Biochemist: A cysteine in a loop rich in aromatic rings marks this site on the gamma-glutamylcyclotransferase AIG2-like domain-containing protein.

The target sequence is: MKEFMNPKADHVFIATYGSLRRNMQNFRVNANGGGEFVGMGKTDDKYNLYRYSGCYFPSVSLKHSSNDKQVVVDVFEAPVDGMEGAYDMLEGYPSFYNRTQIPVTLEDGRSVMAWIYHIDTEQSELIESGDWCEHNVEDYYKSL

The starting minibinder is: QFLTKEDVKELLKEFSKEELEELLEAFQNGGSSKFMKIINEKGLPPYYYFYISYFYFQYPDEFQEIVDQ

Computed backbone of the complex, before any changes:
């Protein structure tokens, strides 16, 4: 039986895989949401990670796993009010991204149930490594 | 489609003052559905939401200046 680390009272874990990650263009929005970095990890299950529609940001699909890769995430711990505020507004939940709780394993071995923002639409450009930041630092700088 | 900071700034100038005020209200009070309605009514791709929300969070003073114009 897998045991999950509990967040602080009235807090949630948020798994970020793109623009909200450390050193990415929306990292500051974590502060707007009251999010504090917990650790880096990977999704327990495998999901396809795409470049969304040729843009400078990715999407995860929870319905496609053909790439057979876990998604690399930075996990933040934020108040529920922060998720429902700054995070939801950035991601356009529920009209643009949806969000779902999924199991994530941190590099230090801790397991968390974390909210992940996702769009379950297949895209033409698959990020084969499962790690947006490893392949797209140059694209980030182009958006500046 | 790639949008730079300046592309988004120019895009926002094509919104009416009423639309910009509704966007600002949505960001301040929570209301992404109203924001998406405006995007759809203008015939814009849905991913423009993310570019505009990025602009708001990164450059809130500039966003306000555009609204005030």
């Amino acid at each position: 039986m897998k045991e999950f680390m509990n967040p602080k009272a009235d807090h949630v874990f948020i798994a970020t895989y793109g623009s909200l990650r450390r050193n990415m263009q929306n990292f500051r929005v974590n502060a707007n949401g009251g999010g504090e970095f917990v650790g880096m990890g990977k999704t327990d299950d495998k999901y396809n990670l795409y470049r969304y529609s040729g843009c400078y940001f990715p999407s995860v699909s929870l319905k496609h796993s053909s790439n057979d890769k876990q998604v690399v995430v930075d996990v933040f711990e934020a108040p529920v009010d922060g998720m429902e505020g700054a995070y939801d507004m950035l991601e356009g939940y529920p009209s643009f991204y949806n969000r779902t709780q999924i199991p994530v394993t941190l590099e230090d071995g801790r397991s968390v149930m974390a909210w992940i923002y996702h769009i379950d639409t297949e895209q033409s450009e698959l990020i084969e490594s499962g790690d947006w930041c490893e392949h797209n630092v140059e694209d980030y700088y182009k958006s500046l | 489609q790639f949008l730079t900071k300046e592309d988004v700034k120019e895009l926002l100038k094509e919104f009416s003052k009423e639309e910009l005020e509704e966007l600002l209200e949505a960001f301040q009070n929570g209301g992404s559905s109203k924001f998406m309605k405006i995007i759809n009514e203008k015939g814009l791709p849905p991913y423009y939401y993310f570019y505009i929300s990025y602009f708001y969070f990164q450059y809130p003073d500039e966003f306000q200046e555009i609204v005030d114009q």

Structural biologist: Every structure here comes from a model, and every effect on binding is predicted from those structures, not measured.

Biochemist: What happens with lysine in place of Phe50, in the binder's fourth helix?

Structural biologist: The calculation strongly favors it, and it becomes the running best. The starting design has no reliable placement, whereas Lys50 lies against the target's Phe57, Glu91, Phe96 and Tyr97, forming a salt bridge with Glu91 and a hydrogen bond to Tyr97. The phenyl ring may simply be too bulky to fit among these residues.

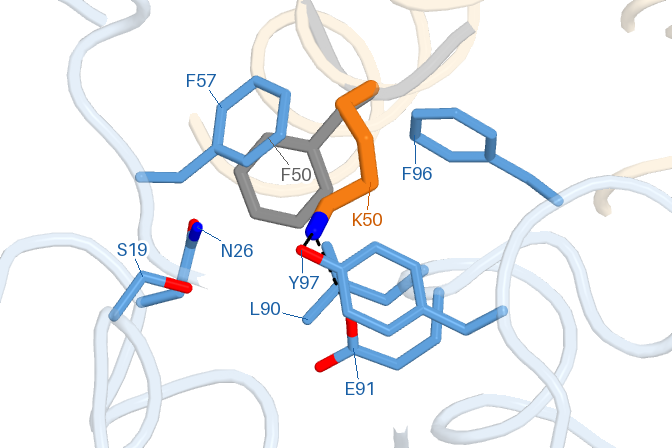
Lysine (orange) in place of Phe50 (gray), with target residues including Phe57, Glu91, Phe96 and Tyr97 in blue. Here and below, any dashes link polar atoms that lie close in one sampled model; the discussion ignores those that don't recur across predictions.

Biochemist: And arginine in place of Gln1, in the binder's opening loop?

Structural biologist: The prediction is essentially unchanged, so Gln1 stays. Either residue makes a backbone-to-backbone hydrogen bond with the target's Gly54, which needs no particular side chain.

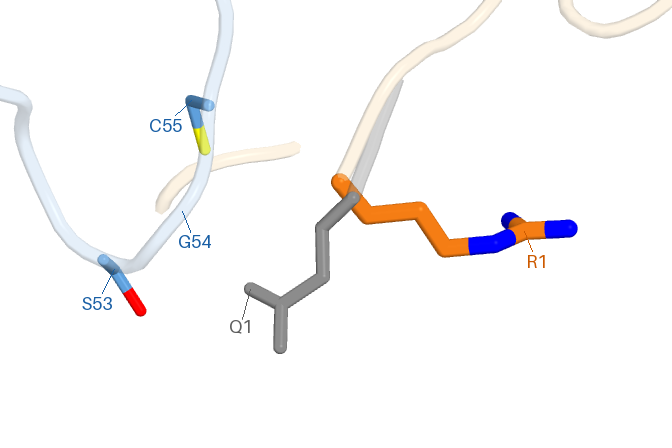
Arginine in place of Gln1, beside target Ser53, Gly54 and Cys55.

Biochemist: What about glutamate in place of Ser53, in the binder's fourth helix?

Structural biologist: That is expected to hurt badly and is dropped. Serine rests against the target's Leu90 and hydrogen-bonds to its backbone, while the glutamate variant cannot be placed reliably. There is probably too little room for a longer side chain.

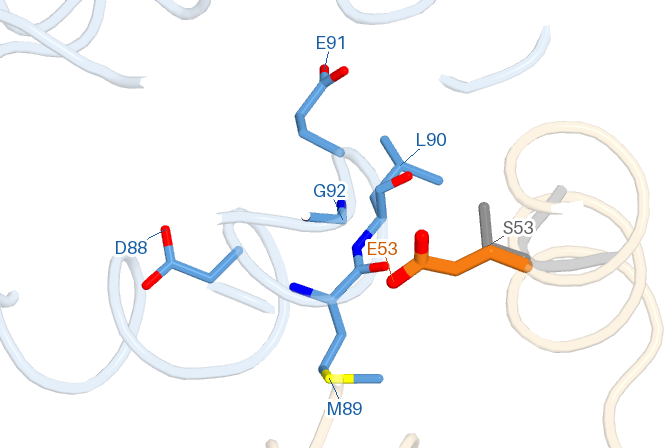
Glutamate in place of Ser53, overlaid on the earlier design's pose near target Met89, Leu90 and Glu91.

Biochemist: In the same helix, how does tyrosine in place of Phe55 fare?

Structural biologist: It comes out about even, and Phe55 remains. Both rings contact the target's Leu144, so the hydroxyl seems to add nothing. The binder's Leu3 loses a backbone hydrogen bond to target Ser143 at no evident cost.

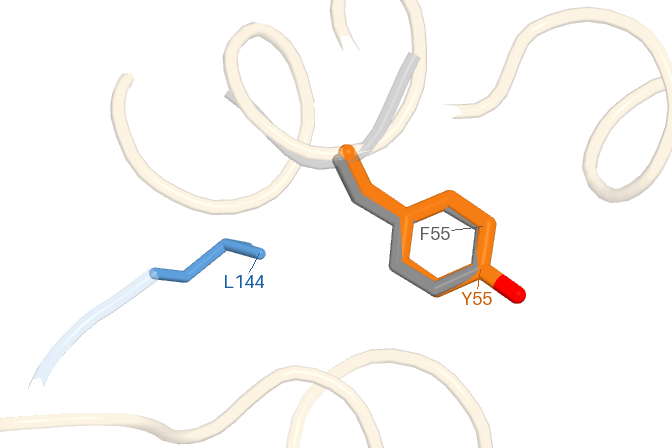
Tyrosine in place of Phe55, with target Leu144.

Biochemist: Back in the opening loop, isoleucine in place of Phe2?

Structural biologist: The calculation is indifferent, so Phe2 is kept. Isoleucine gives up the target's Cys55 but still meets Tyr56 and Ser143, suggesting that a smaller hydrophobic group suffices.

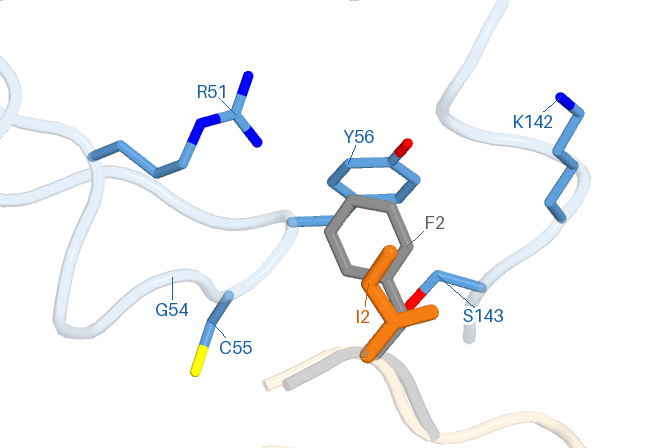
Isoleucine in place of Phe2, near target Cys55, Tyr56 and Ser143.

Biochemist: What does glycine in place of Ala26 do in the binder's second helix?

Structural biologist: It is expected neither to help nor to hurt, and is not retained. Both residues only graze the target's Met89. Binder Gln1 gains packing against target Gly54, while hydrogen bonds from binder Leu3, Ser33 and Lys50 disappear, so those bonds may matter little.

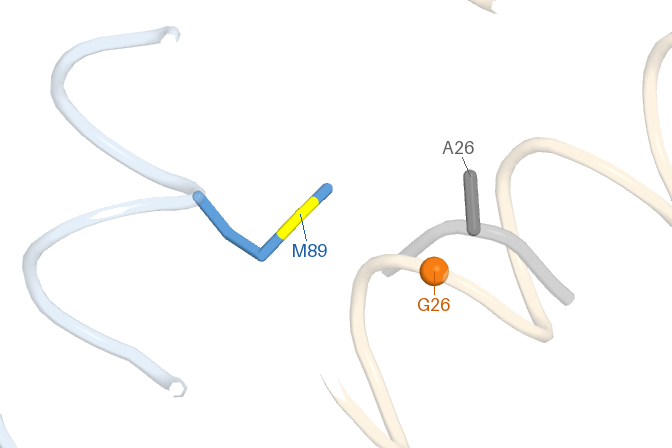
Glycine in place of Ala26, with target Met89.

Biochemist: And valine in place of Phe57, in the binder's fourth helix?

Structural biologist: This mutation is disfavored by the calculation, so phenylalanine stays. Its ring spans the target's Val29, Ala86, Met89 and Leu90, whereas valine reaches only Arg28 and Val29. Binder Ser33 and Lys50 also lose contacts, but uncovering that hydrophobic patch is the likelier cost.

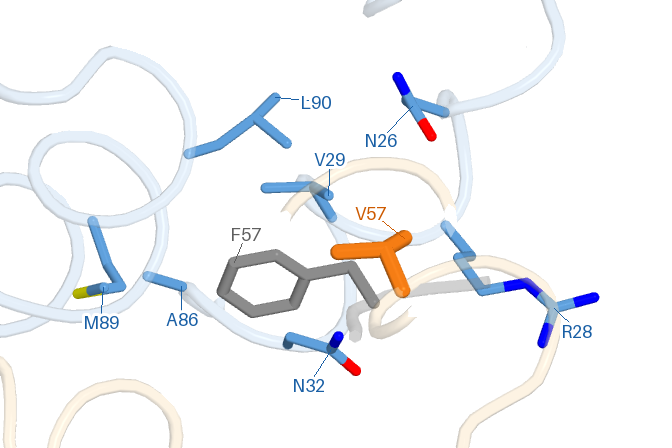
Valine in place of Phe57, among target Arg28, Val29, Ala86, Met89 and Leu90.

Biochemist: In the binder's third helix, what comes of lysine in place of Ser33?

Structural biologist: No real change is predicted, and Ser33 is kept. A hydrogen bond to the target's Ser95 gives way to packing against its Pro94, apparently an even trade.

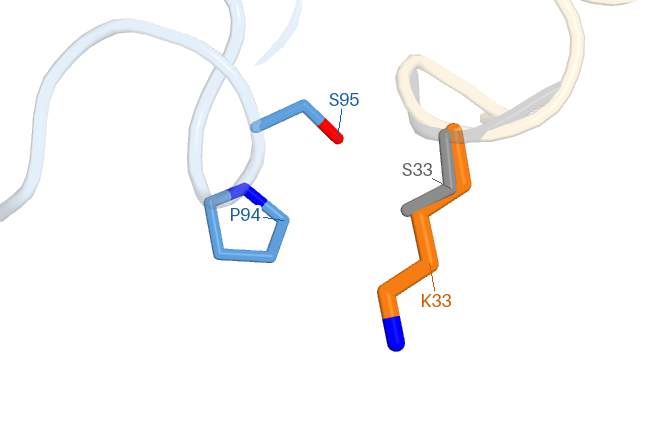
Lysine in place of Ser33, beside target Pro94 and Ser95.

Biochemist: Returning to the fourth helix, serine in place of Tyr54?

Structural biologist: It is expected to help greatly, and joins Lys50 in the running best. Tyrosine hydrogen-bonds to the target's Ser19 and also presses against its Asn26, Phe57, Leu90 and Leu144. Serine keeps Leu144 and hydrogen-bonds to Asn26. Binder Gln58 gains a bond to the backbone of target Gln25, and Lys50 shifts its packing from target Glu91 and Tyr97 to Leu90. A small polar residue may let the helix settle better, despite touching less itself.

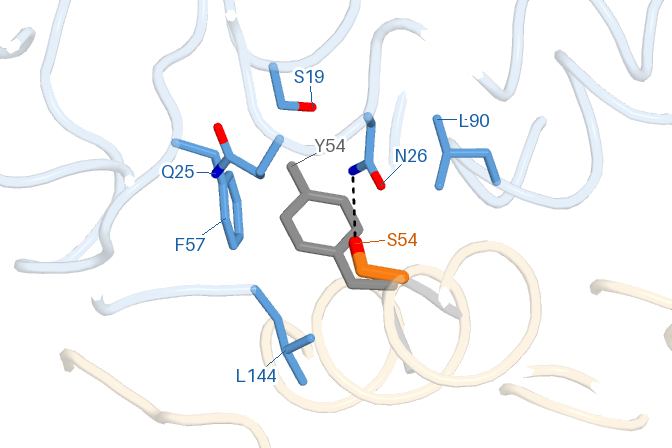
Serine in place of Tyr54, among target Ser19, Gln25, Asn26, Phe57, Leu90 and Leu144.

Biochemist: With Ser54 present, how does valine in place of the binder's Phe57 fare?

Structural biologist: The calculation again disfavors it, and Phe57 stays. Valine now touches the target's Arg28, Val29 and Leu90, and its backbone hydrogen-bonds to Arg28, but it misses Ala86 and Met89. Binder Tyr56 picks up Met89, while binder Ser32, Ser33 and Met36 lose contacts. The patch seems to prefer the larger side chain in both settings.

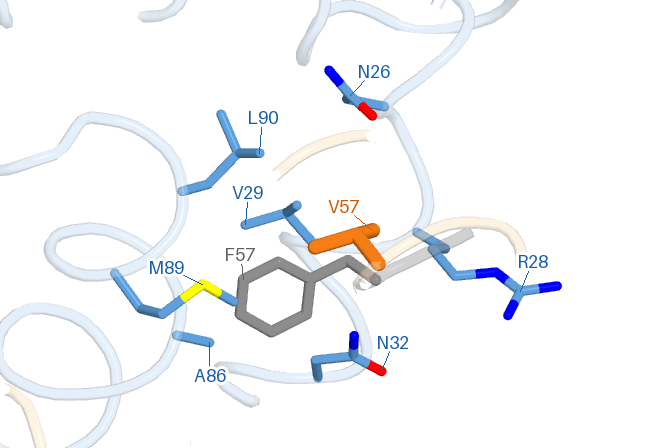
Valine in place of Phe57, near target Arg28, Val29, Ala86, Met89 and Leu90.

Biochemist: What about arginine in place of Tyr49, earlier in that helix?

Structural biologist: This variant is strongly disfavored and is set aside. Tyrosine lies against the target's Met89 and Gly92 and hydrogen-bonds to the Met89 backbone, whereas arginine merely brushes Ser95 and Phe96. Binder Phe35 gains contact with Met89, but binder Ser32 and Ser33 lose their holds. The tyrosine probably anchors this side of the interface.

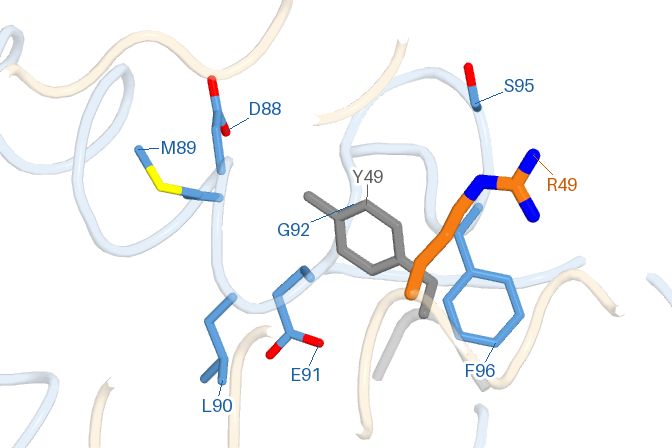
Arginine in place of Tyr49, with target Met89, Gly92, Ser95 and Phe96.

Biochemist: And tyrosine in place of Gly30, in the binder's second helix?

Structural biologist: The calculation finds little difference, so glycine remains. Glycine hardly reaches the target's Met89, while the ring covers both Gly85 and Met89. Binder Phe35 also takes over from Ser32 against Met89. These contacts do not explain why the extra packing brings no gain.

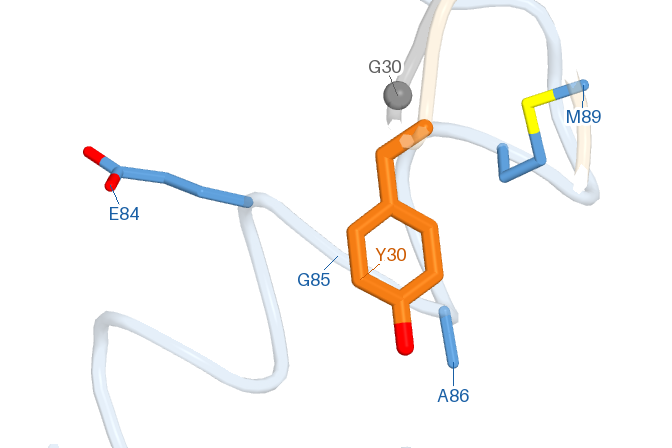
Tyrosine in place of Gly30, near target Glu84, Gly85, Ala86 and Met89.

Biochemist: What does isoleucine in place of the binder's Ser54 do?

Structural biologist: It is expected to hurt a great deal, and serine is retained. Isoleucine touches the target's Asn26 and Leu144, but the hydrogen bond to Asn26 is gone. Binder Gln1 and Lys50 lose contacts, although binder Tyr47 gains one with target Phe57. Together with the tyrosine result, this suggests that the position needs something small that can bond to Asn26.

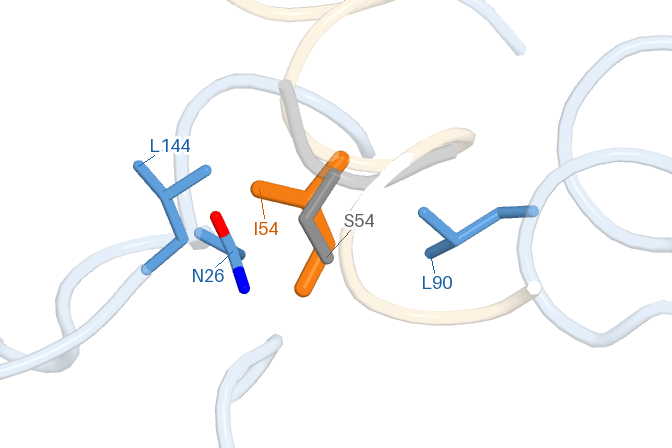
Isoleucine in place of Ser54, with target Asn26, Leu90 and Leu144.

Biochemist: In the binder's second helix, serine in place of Ala26?

Structural biologist: That is disfavored, so alanine stays. Either residue only skims the target's Met89. Binder Ser32 loses Met89 and binder Ser33 loses its bond to target Ser95, but each loss also occurs in a neutral variant, so the cause is unclear.

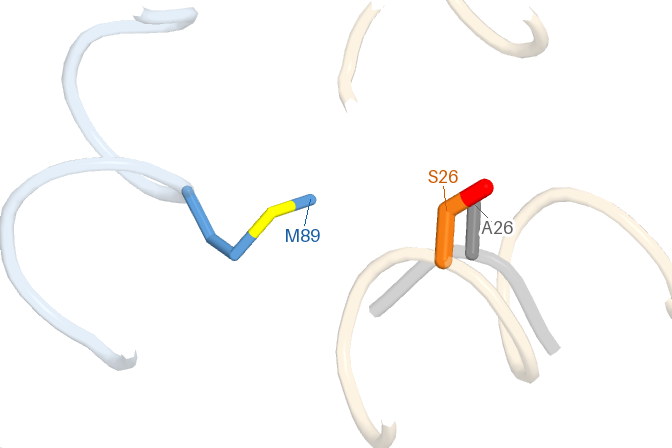
Serine in place of Ala26, beside target Met89.

Biochemist: How about phenylalanine in place of Gln58, at the end of the binder's fourth helix?

Structural biologist: The calculation disfavors it heavily, and Gln58 is kept. Glutamine hydrogen-bonds to the target's Asn26 and to the backbone of Gln25. The ring can make neither bond and leans on target Arg28 instead. Binder Tyr51 and Ser54 gain contacts with target Tyr56, while binder Val8, Ser32 and Lys50 lose packing. The amide probably helps keep the helix aligned.

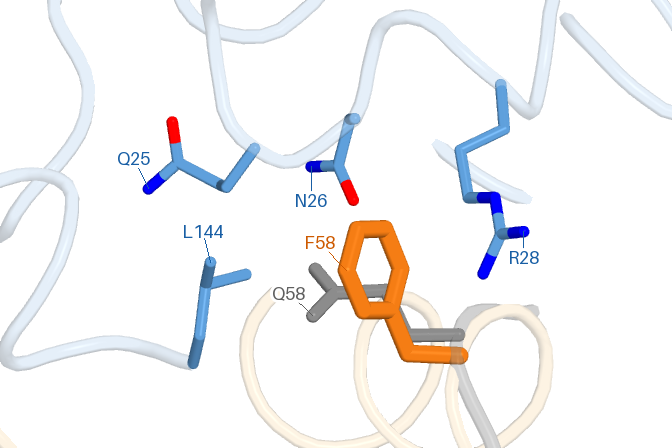
Phenylalanine in place of Gln58, near target Gln25, Asn26, Arg28 and Leu144.

Biochemist: And leucine in place of the binder's Ser53?

Structural biologist: Leucine is expected to hurt severely and is dropped. Serine fits against the target's Leu90 and bonds to its backbone, but with leucine the model finds no dependable placement. Since a charged and a hydrophobic replacement both fare badly, size or the missing hydroxyl is a likelier cause than charge.

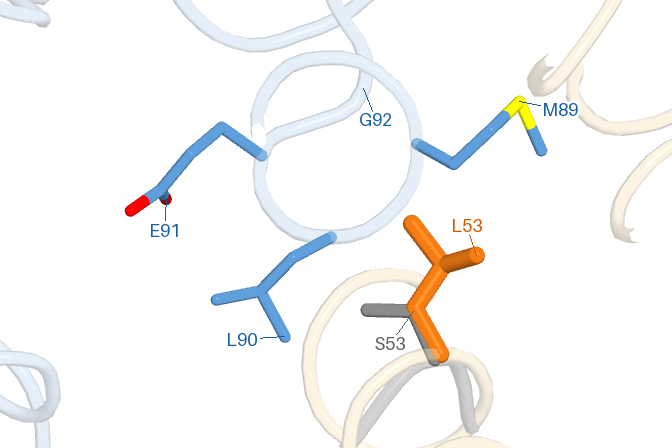
Leucine in place of Ser53, overlaid on the earlier design's pose near target Met89, Leu90, Glu91 and Gly92.

Biochemist: What happens with valine in place of Phe35, in the binder's third helix?

Structural biologist: It is favored by the calculation, and joins Lys50 and Ser54 in the running best. Phenylalanine has no consistent contact with the target, and valine only grazes its Met89. Binder Tyr49 gains packing against target Glu91, so the benefit may be indirect, with the smaller residue letting its neighbors settle.

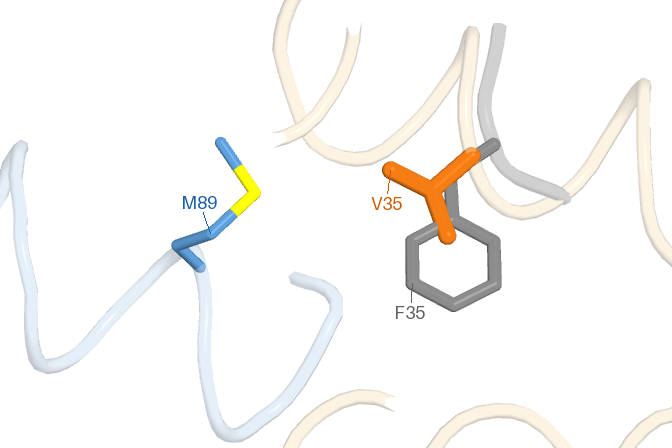
Valine in place of Phe35, with target Met89.

Biochemist: And proline in place of the binder's Lys50?

Structural biologist: The prediction holds about level, so lysine stays. Lysine touches the target's Phe57 and Leu90 and pairs with Glu91, while proline touches Phe57 and Phe96 with no salt bridge. Binder Lys5 also gains contact with target Leu144. This suggests that lysine's advantage over phenylalanine owes more to shedding the aromatic ring than to adding a charge.

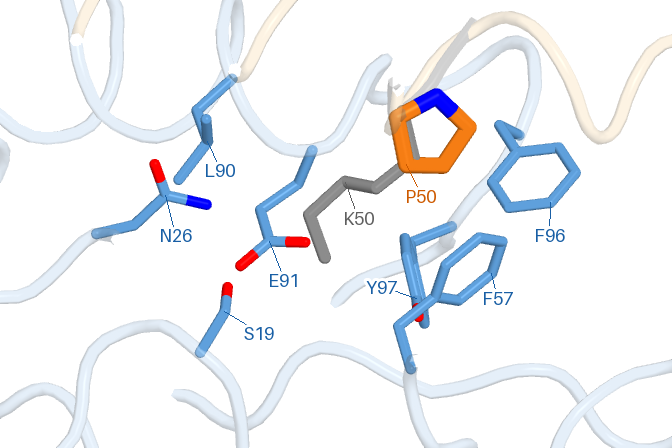
Proline in place of Lys50, among target Phe57, Leu90, Glu91 and Phe96.

Biochemist: Which design comes out best overall?

Structural biologist: The one carrying Val35, Lys50 and Ser54. The calculation favors it far above the start, and its interface is modelled with confidence.

Its sequence is: QFLTKEDVKELLKEFSKEELEELLEAFQNGGSSKVMKIINEKGLPPYYYKYISSFYFQYPDEFQEIVDQ

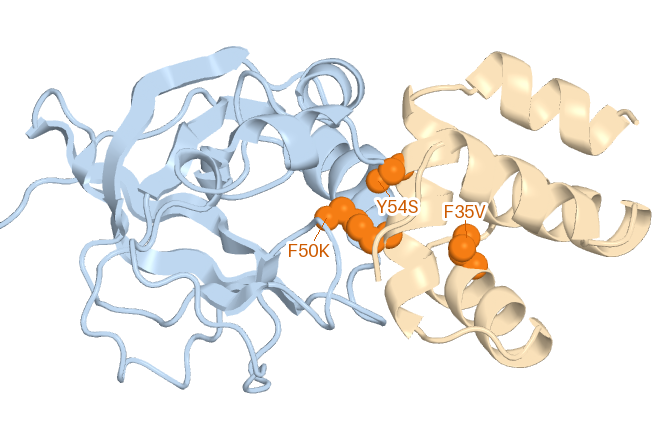
The whole final complex, with the target pale blue, the binder pale orange and the side chains that differ from the start as orange spheres.

Biochemist: So what does this target want from a binder?

Structural biologist: The predictions favor an interface carried by the binder's fourth helix, with two aromatic anchors: Tyr49 against target Met89 and Gly92, and Phe57 over target Val29, Ala86, Met89 and Leu90. Between them they favor serines at 53 and 54, bonding to the target's Leu90 backbone and Asn26 respectively, followed by Gln58 bonding to target Gln25 and Asn26. Binder position 50 accepts lysine or proline, and valine is preferred to phenylalanine at 35. Positions 1, 2, 30, 33 and 55 tolerate the replacements tried.

The calculation argues against phenylalanine at 50 or 58, larger side chains at 53 or 54, arginine at 49, valine at 57 and serine at 26.